# Side-chain substitutions in a minibinder against a DUF4019 protein

The target is a DUF4019 domain-containing protein from a Pseudomonadota bacterium; the sequence shown may be one domain of it.

Target sequence: MKKHTRLFVTVLTFISLSTINAQISEQSAKNISNQLFNSCEKNNYKSVADILAYHGSDESRLYKDTYNYSNSKEASDVKRFCNRLKAMIEISDSYELGKLRSRKIYGQEVKSLDVTFKSGNQKIKNKLIFIDIKGATAVYKFE

The site combines a helix, running roughly from target K73 to I91, with neighboring strands and loops that carry D93, S119, Q122 and I124. The binder is a 65-residue minibinder with two helices.

Starting binder: MSQKQREIDEQFAWIMGQPEDFLAALARNGVLNPERERRFADAMAVLIADYHEEKAEVLAEEARQ

All structures and outcomes are computed, with each effect inferred by comparing predicted interfaces rather than by experiment. Each variant is built on the baseline, the best design up to that point, and compared with it. Substitutions are always in the binder.

## 1. R36->K and R39->K

In helix 2, binder R36 forms a salt bridge with target D93 and a hydrogen bond with S119, while binder R39 grazes target E90. Carrying both lysines, the modelled complex appears about as stable as the baseline. K36 keeps both bonds, and K39 brushes target E90 and I91. Retaining the positive charges probably suffices. The baseline stands.

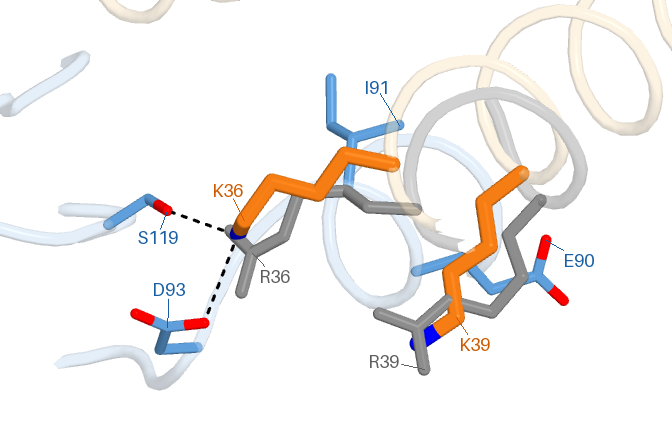
R36->K and R39->K near target E90, I91, D93 and S119, with old side chains gray, new ones orange and target residues blue. Only one of the repeated predictions is pictured each time, with dashes for its possible hydrogen bonds; the discussion ignores those that don't recur across predictions.

## 2. Q3->V

Binder Q3, early in helix 1, has no persistent contact with the target. The prediction for Q3->V is essentially no change in binding. Valine also stays clear, and although binder Q11 gains a hydrogen bond to target R84, the baseline is retained.

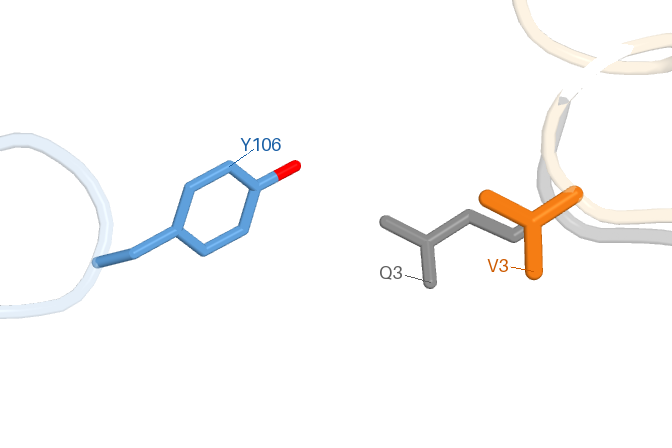
Q3->V, shown with target Y106.

## 3. Q18->D and R39->Q

Binder Q18, in helix 1, lightly contacts target M88, I124 and N126, and binder R39 grazes target E90. Together, the substitutions are a large predicted loss for binding and are dropped. The variant cannot be placed reliably on the target. A carboxylate beside hydrophobic residues could be costly, as could losing the positive charge near E90, but the two are not separated.

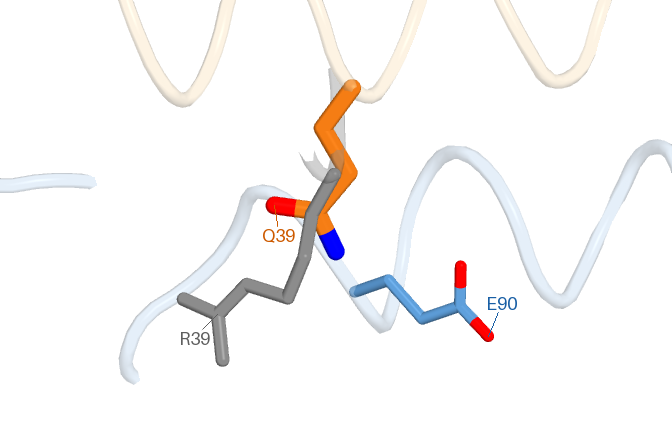
R39->Q beside target E90.

## 4. I15->V and R64->Y

Binder I15, in helix 1, rests against target R84, and binder R64, ending helix 2, lies near the similarly charged target K73. With both substitutions, the predicted complex is about as stable as the baseline, which stays. V15 still meets R84, Y64 makes no lasting contact, and the bond from binder Q11 to R84 appears again. Removing the like-charge pair brings no evident benefit in this combination.

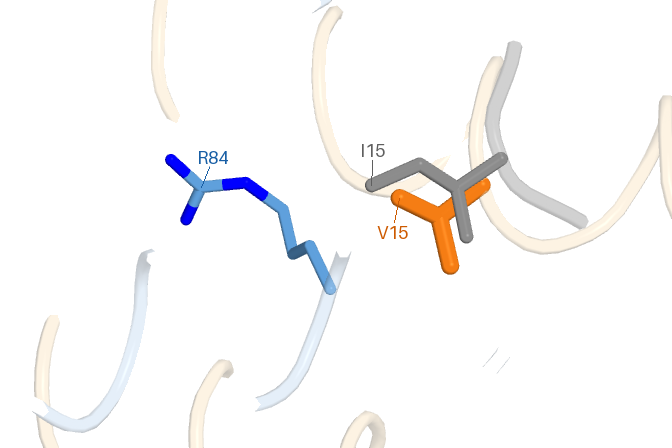
I15->V beside target R84.

## 5. D50->A and E54->M

In helix 2, binder D50 lies against target R80 and hydrogen-bonds to N83. Binder E54 also meets R80, but sits near the acidic target D77. The pair gives a much worse predicted binder and is discarded. No dependable binding mode emerges. Removing two carboxylates around R80 plausibly undermines this polar patch, though neither substitution can be blamed individually.

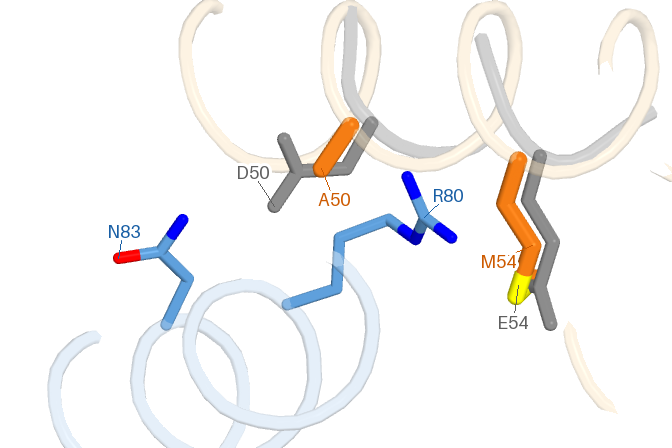
D50->A and E54->M, overlaid on the earlier design's pose, with target R80 and N83.

## 6. R36->K

This variant changes only binder R36, the partner of target D93 and S119. In the model, the substitution is neutral for binding and is not adopted. Lysine preserves both bonds, suggesting that either basic residue serves. Elsewhere, binder Q11 bonds to target R84, while binder W14 and F22 lose contact with target E143 and Q122, respectively.

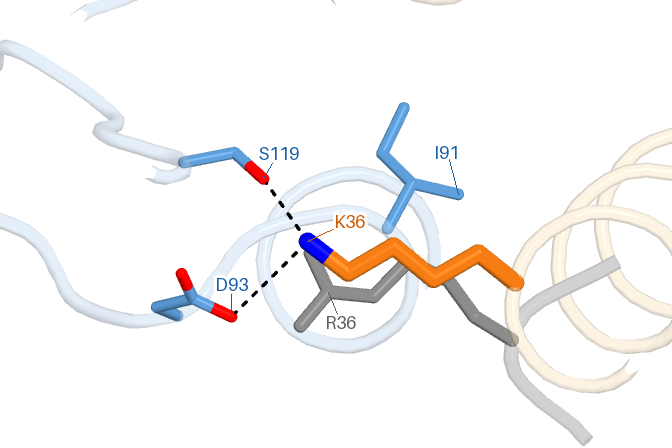
R36->K with target I91, D93 and S119.

## 7. L26->T and A43->Q

Binder L26, in helix 1, touches target S119, and binder A43, in helix 2, touches target A87. Carrying both substitutions, the computed complex appears roughly as stable as the baseline, which is kept. Q43 hydrogen-bonds to the backbone of target N83 and contacts K86 and A87. However, T26 only skims target S119 and Q122, and binder R36 loses its bond to S119. The gains and losses may cancel.

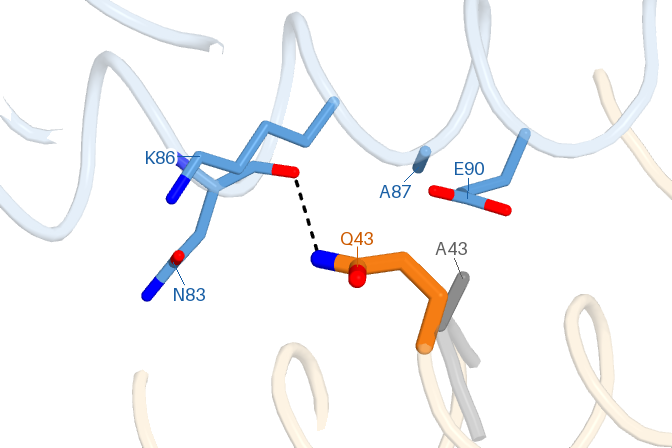
A43->Q with target N83, K86, A87 and E90.

## 8. I15->G and E54->Q

Binder I15 contacts target R84, while binder E54 lies against target R80 and near D77. The result is a better predicted binder, which becomes the baseline. Q54 keeps the R80 contact without placing a negative charge by D77. G15 gives up steady contact with R84, but binder Q11 bonds to it, and binder F22 newly reaches target F117 and K118. Charge relief or a better-seated helix 1 could each explain the gain.

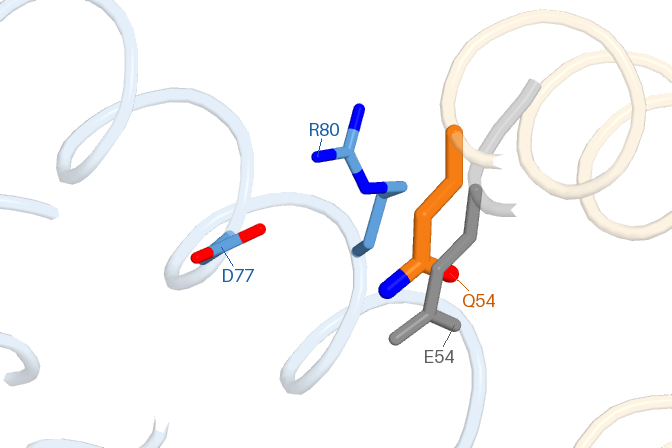
E54->Q with target D77 and R80.

## 9. A25->S and D50->S

Binder A25, in helix 1, now only brushes target Q122, and binder D50 engages target R80 and N83. The combination is a large loss for predicted binding and is not kept. Yet S25 gains a hydrogen bond to Q122, and S50 both touches R80 and bonds to N83. The contacts explain little, although the missing negative charge beside R80 is a candidate.

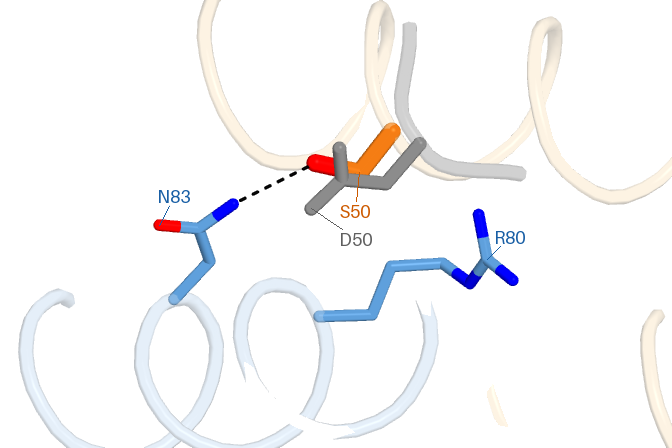
D50->S with target R80 and N83.

## 10. A25->S

Here binder A25, at the edge of target Q122, is replaced alone. The modelled complex appears more stable than the baseline, and S25 is carried forward. Its hydroxyl bonds to Q122, probably turning a marginal contact into a useful one with little added bulk. This also implicates D50->S in the previous loss, suggesting that a hydrogen bond to target N83 is not enough at binder position 50.

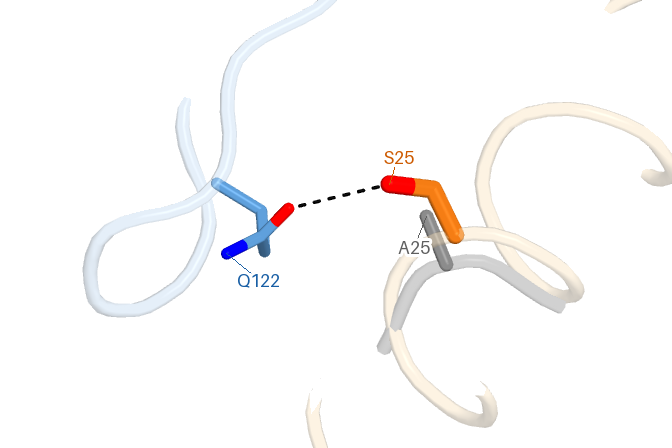
A25->S beside target Q122.

## 11. G15->I

Binder G15 makes only slight contact with target R84. Restoring isoleucine gives a much worse predicted binder, so glycine stays. I15 meets R84 again, but binder F22 loses target F117 and K118. In this background, bulk at position 15 may keep helix 1 from settling against the strand.

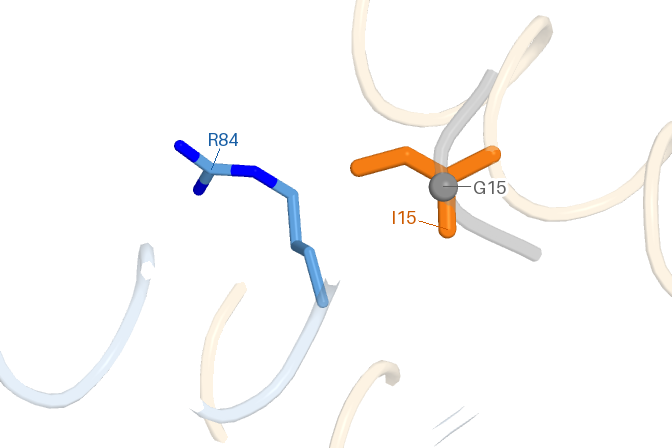
G15->I beside target R84.

## 12. G15->I and R38->K

Binder G15 borders target R84, while binder R38, in helix 2, has no regular target partner. This pair is a large computed loss for binding and is set aside. K38 remains unengaged, I15 contacts R84, and binder F22 again loses target F117 and K118. Binder P19 also loses target M88. The resemblance to variant 11 points to isoleucine as the main cause.

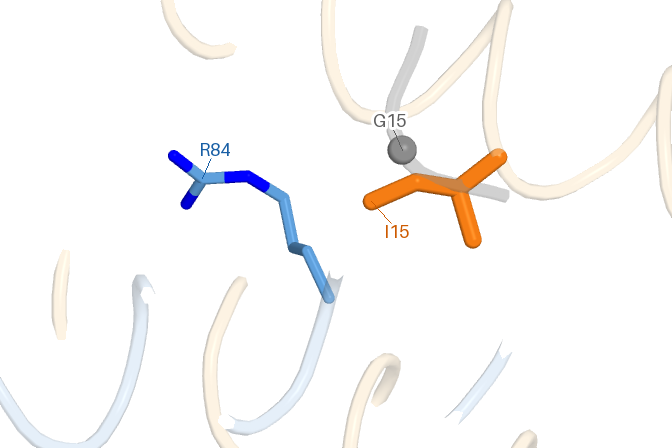
G15->I, drawn with target R84.

## 13. E53->R

Binder E53, in helix 2, forms a salt bridge with target R80. With the charge reversed, the predicted complex is far less stable than the baseline, so glutamate is retained. R53 finds no stable partner, and the bridge from binder E57 to R80 disappears too. A positive charge probably repels R80 and disrupts the acidic cluster around it.

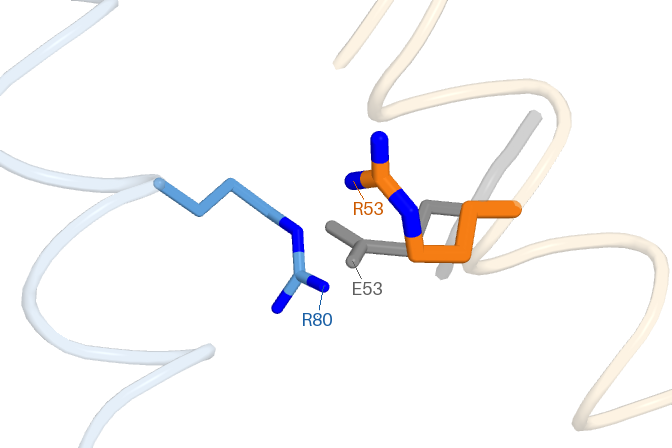
E53->R beside target R80.

## 14. F22->Y

Binder F22, in helix 1, nestles among target M88, I91, S92, F117, K118, S119 and Q122 through I124. F22->Y yields a worse predicted binder and is not adopted. Tyrosine hydrogen-bonds to target S119 and to the backbones of F117 and S119, but loses the contacts with S92, K118, Q122 and K123. The new bonds apparently fail to repay the poorer fit and the cost of burying a hydroxyl.

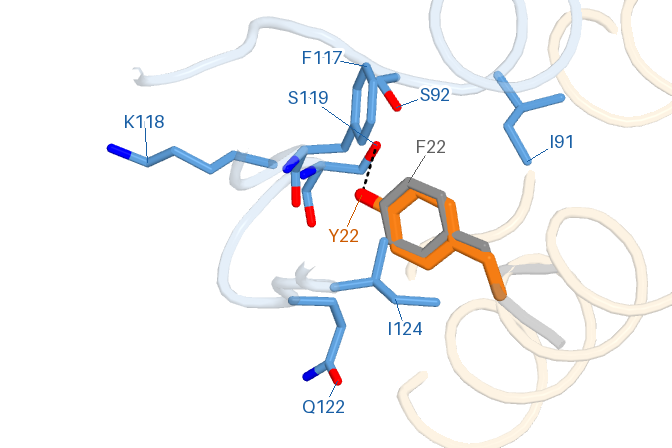
F22->Y among target I91, S92, F117, K118, S119, Q122 and I124.

## 15. L26->I

Binder L26 rests against target S119 and Q122. The substitution makes little difference to predicted binding, and leucine stays. Isoleucine keeps both contacts, so this position seems to tolerate either branching pattern.

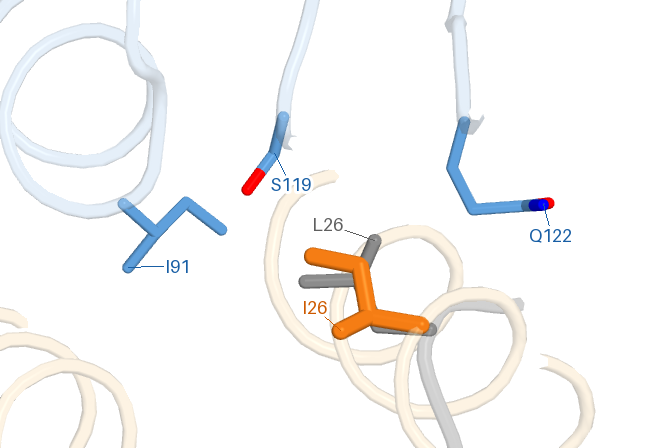
L26->I with target I91, S119 and Q122.

## 16. G15->I and P19->I

Binder G15 grazes target R84, and binder P19, one turn along helix 1, contacts target A87 and M88. Carrying both isoleucines, the modelled complex appears more stable and becomes the baseline. I15 meets target R84 and M88, I19 meets I91, and binder Q18 and L47 gain contact with target I124 and A87, respectively.

Unlike in variants 11 and 12, binder F22 keeps target F117 and K118. Replacing proline, which distorts helices, may let helix 1 accommodate I15 while adding hydrophobic surface. P19->I is not tested alone.

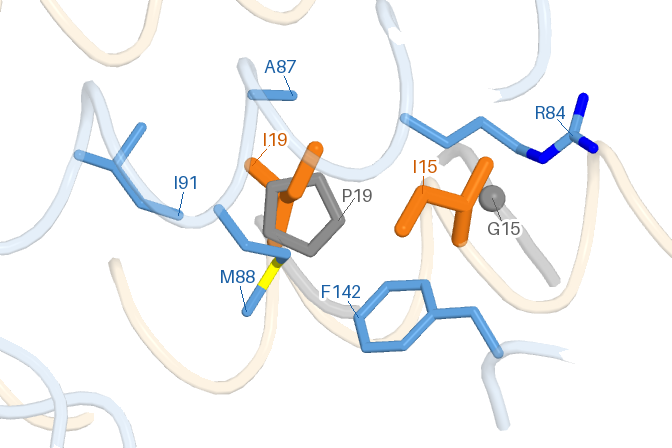
G15->I and P19->I with target R84, A87, M88, I91 and F142.

## 17. L47->Y

Binder L47, in helix 2, lies against target N83, R84 and A87. Tyrosine gives a much worse predicted binder and is rejected. Y47 hydrogen-bonds to the R84 backbone and reaches target M88, but the binder shifts. Binder Q11 loses R84, and binder W14 loses target F142. The ring is probably too large for this space.

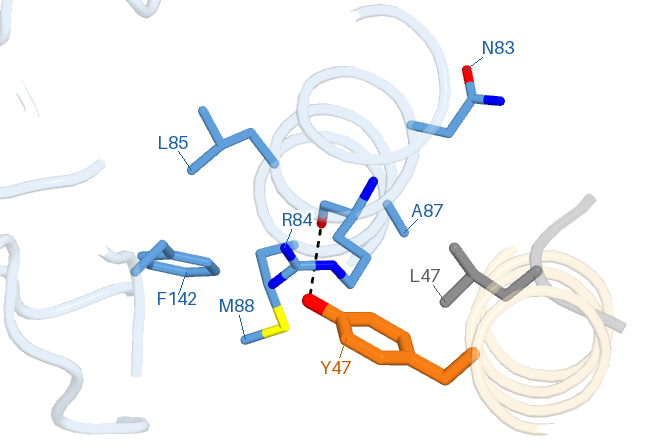
L47->Y with target N83, R84, L85, A87, M88 and F142.

## 18. Q54->E and E61->Q

In helix 2, binder Q54 contacts target R80, and binder E61 forms a salt bridge with target K73. The pair is about neutral for computed binding, so the baseline holds. E54 bridges to R80 but again approaches target D77, while Q61 only brushes K73. Binder R39 also gains a bridge to target D93. The electrostatic changes may roughly balance.

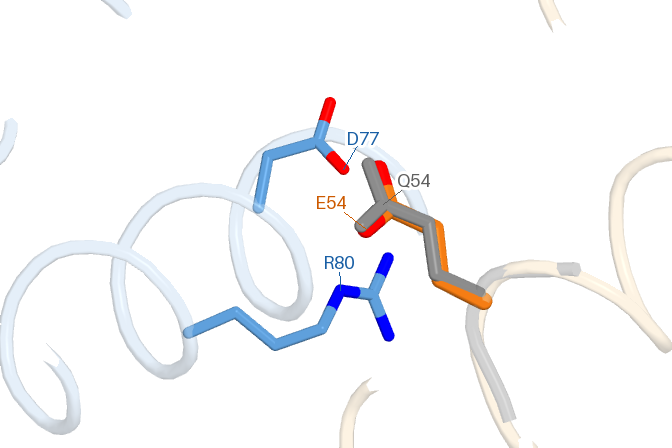
Q54->E with target D77 and R80.

## The best design and what the target favors

The best design is variant 16, which is predicted to bind far better than the start, with a confidently modelled interface. It carries P19->I, A25->S and E54->Q, with position 15 back at its original isoleucine.

Final binder: MSQKQREIDEQFAWIMGQIEDFLASLARNGVLNPERERRFADAMAVLIADYHEQKAEVLAEEARQ

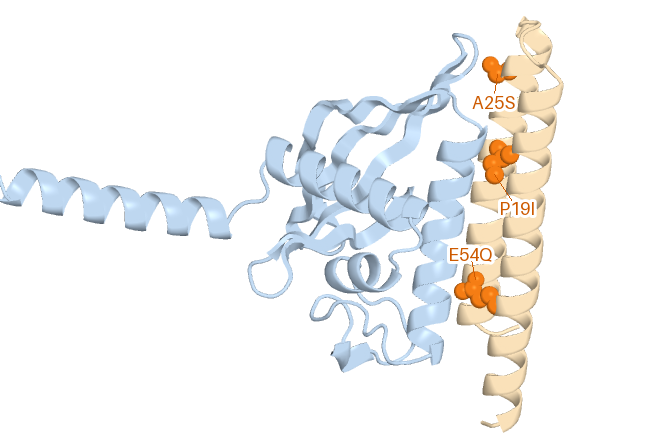
The final complex, with the target pale blue, the binder pale orange and side chains that differ from the start as orange spheres.

The predictions favor a hydrophobic center. Binder F22 fits among target I91, F117 and I124, while binder I15 and I19 cover target M88 and I91, and binder L47 lies against the target helix. At binder position 15, isoleucine is favored together with I19, whereas glycine does better alongside P19.

Around that center, the models favor matched polar groups. Binder D50, E53 and E57 surround target R80 with negative charge, and binder S25 hydrogen-bonds to target Q122. Either arginine or lysine at binder position 36 pairs with target D93. Neutral Q54 suits the space between target D77 and R80, though its benefit is never isolated.

The predictions argue against tyrosine at binder positions 22 and 47, a positive charge at 53, loss of the aspartate at 50, and D18 combined with Q39. An added hydrogen bond appears insufficient when it comes at the expense of fit or charge complementarity.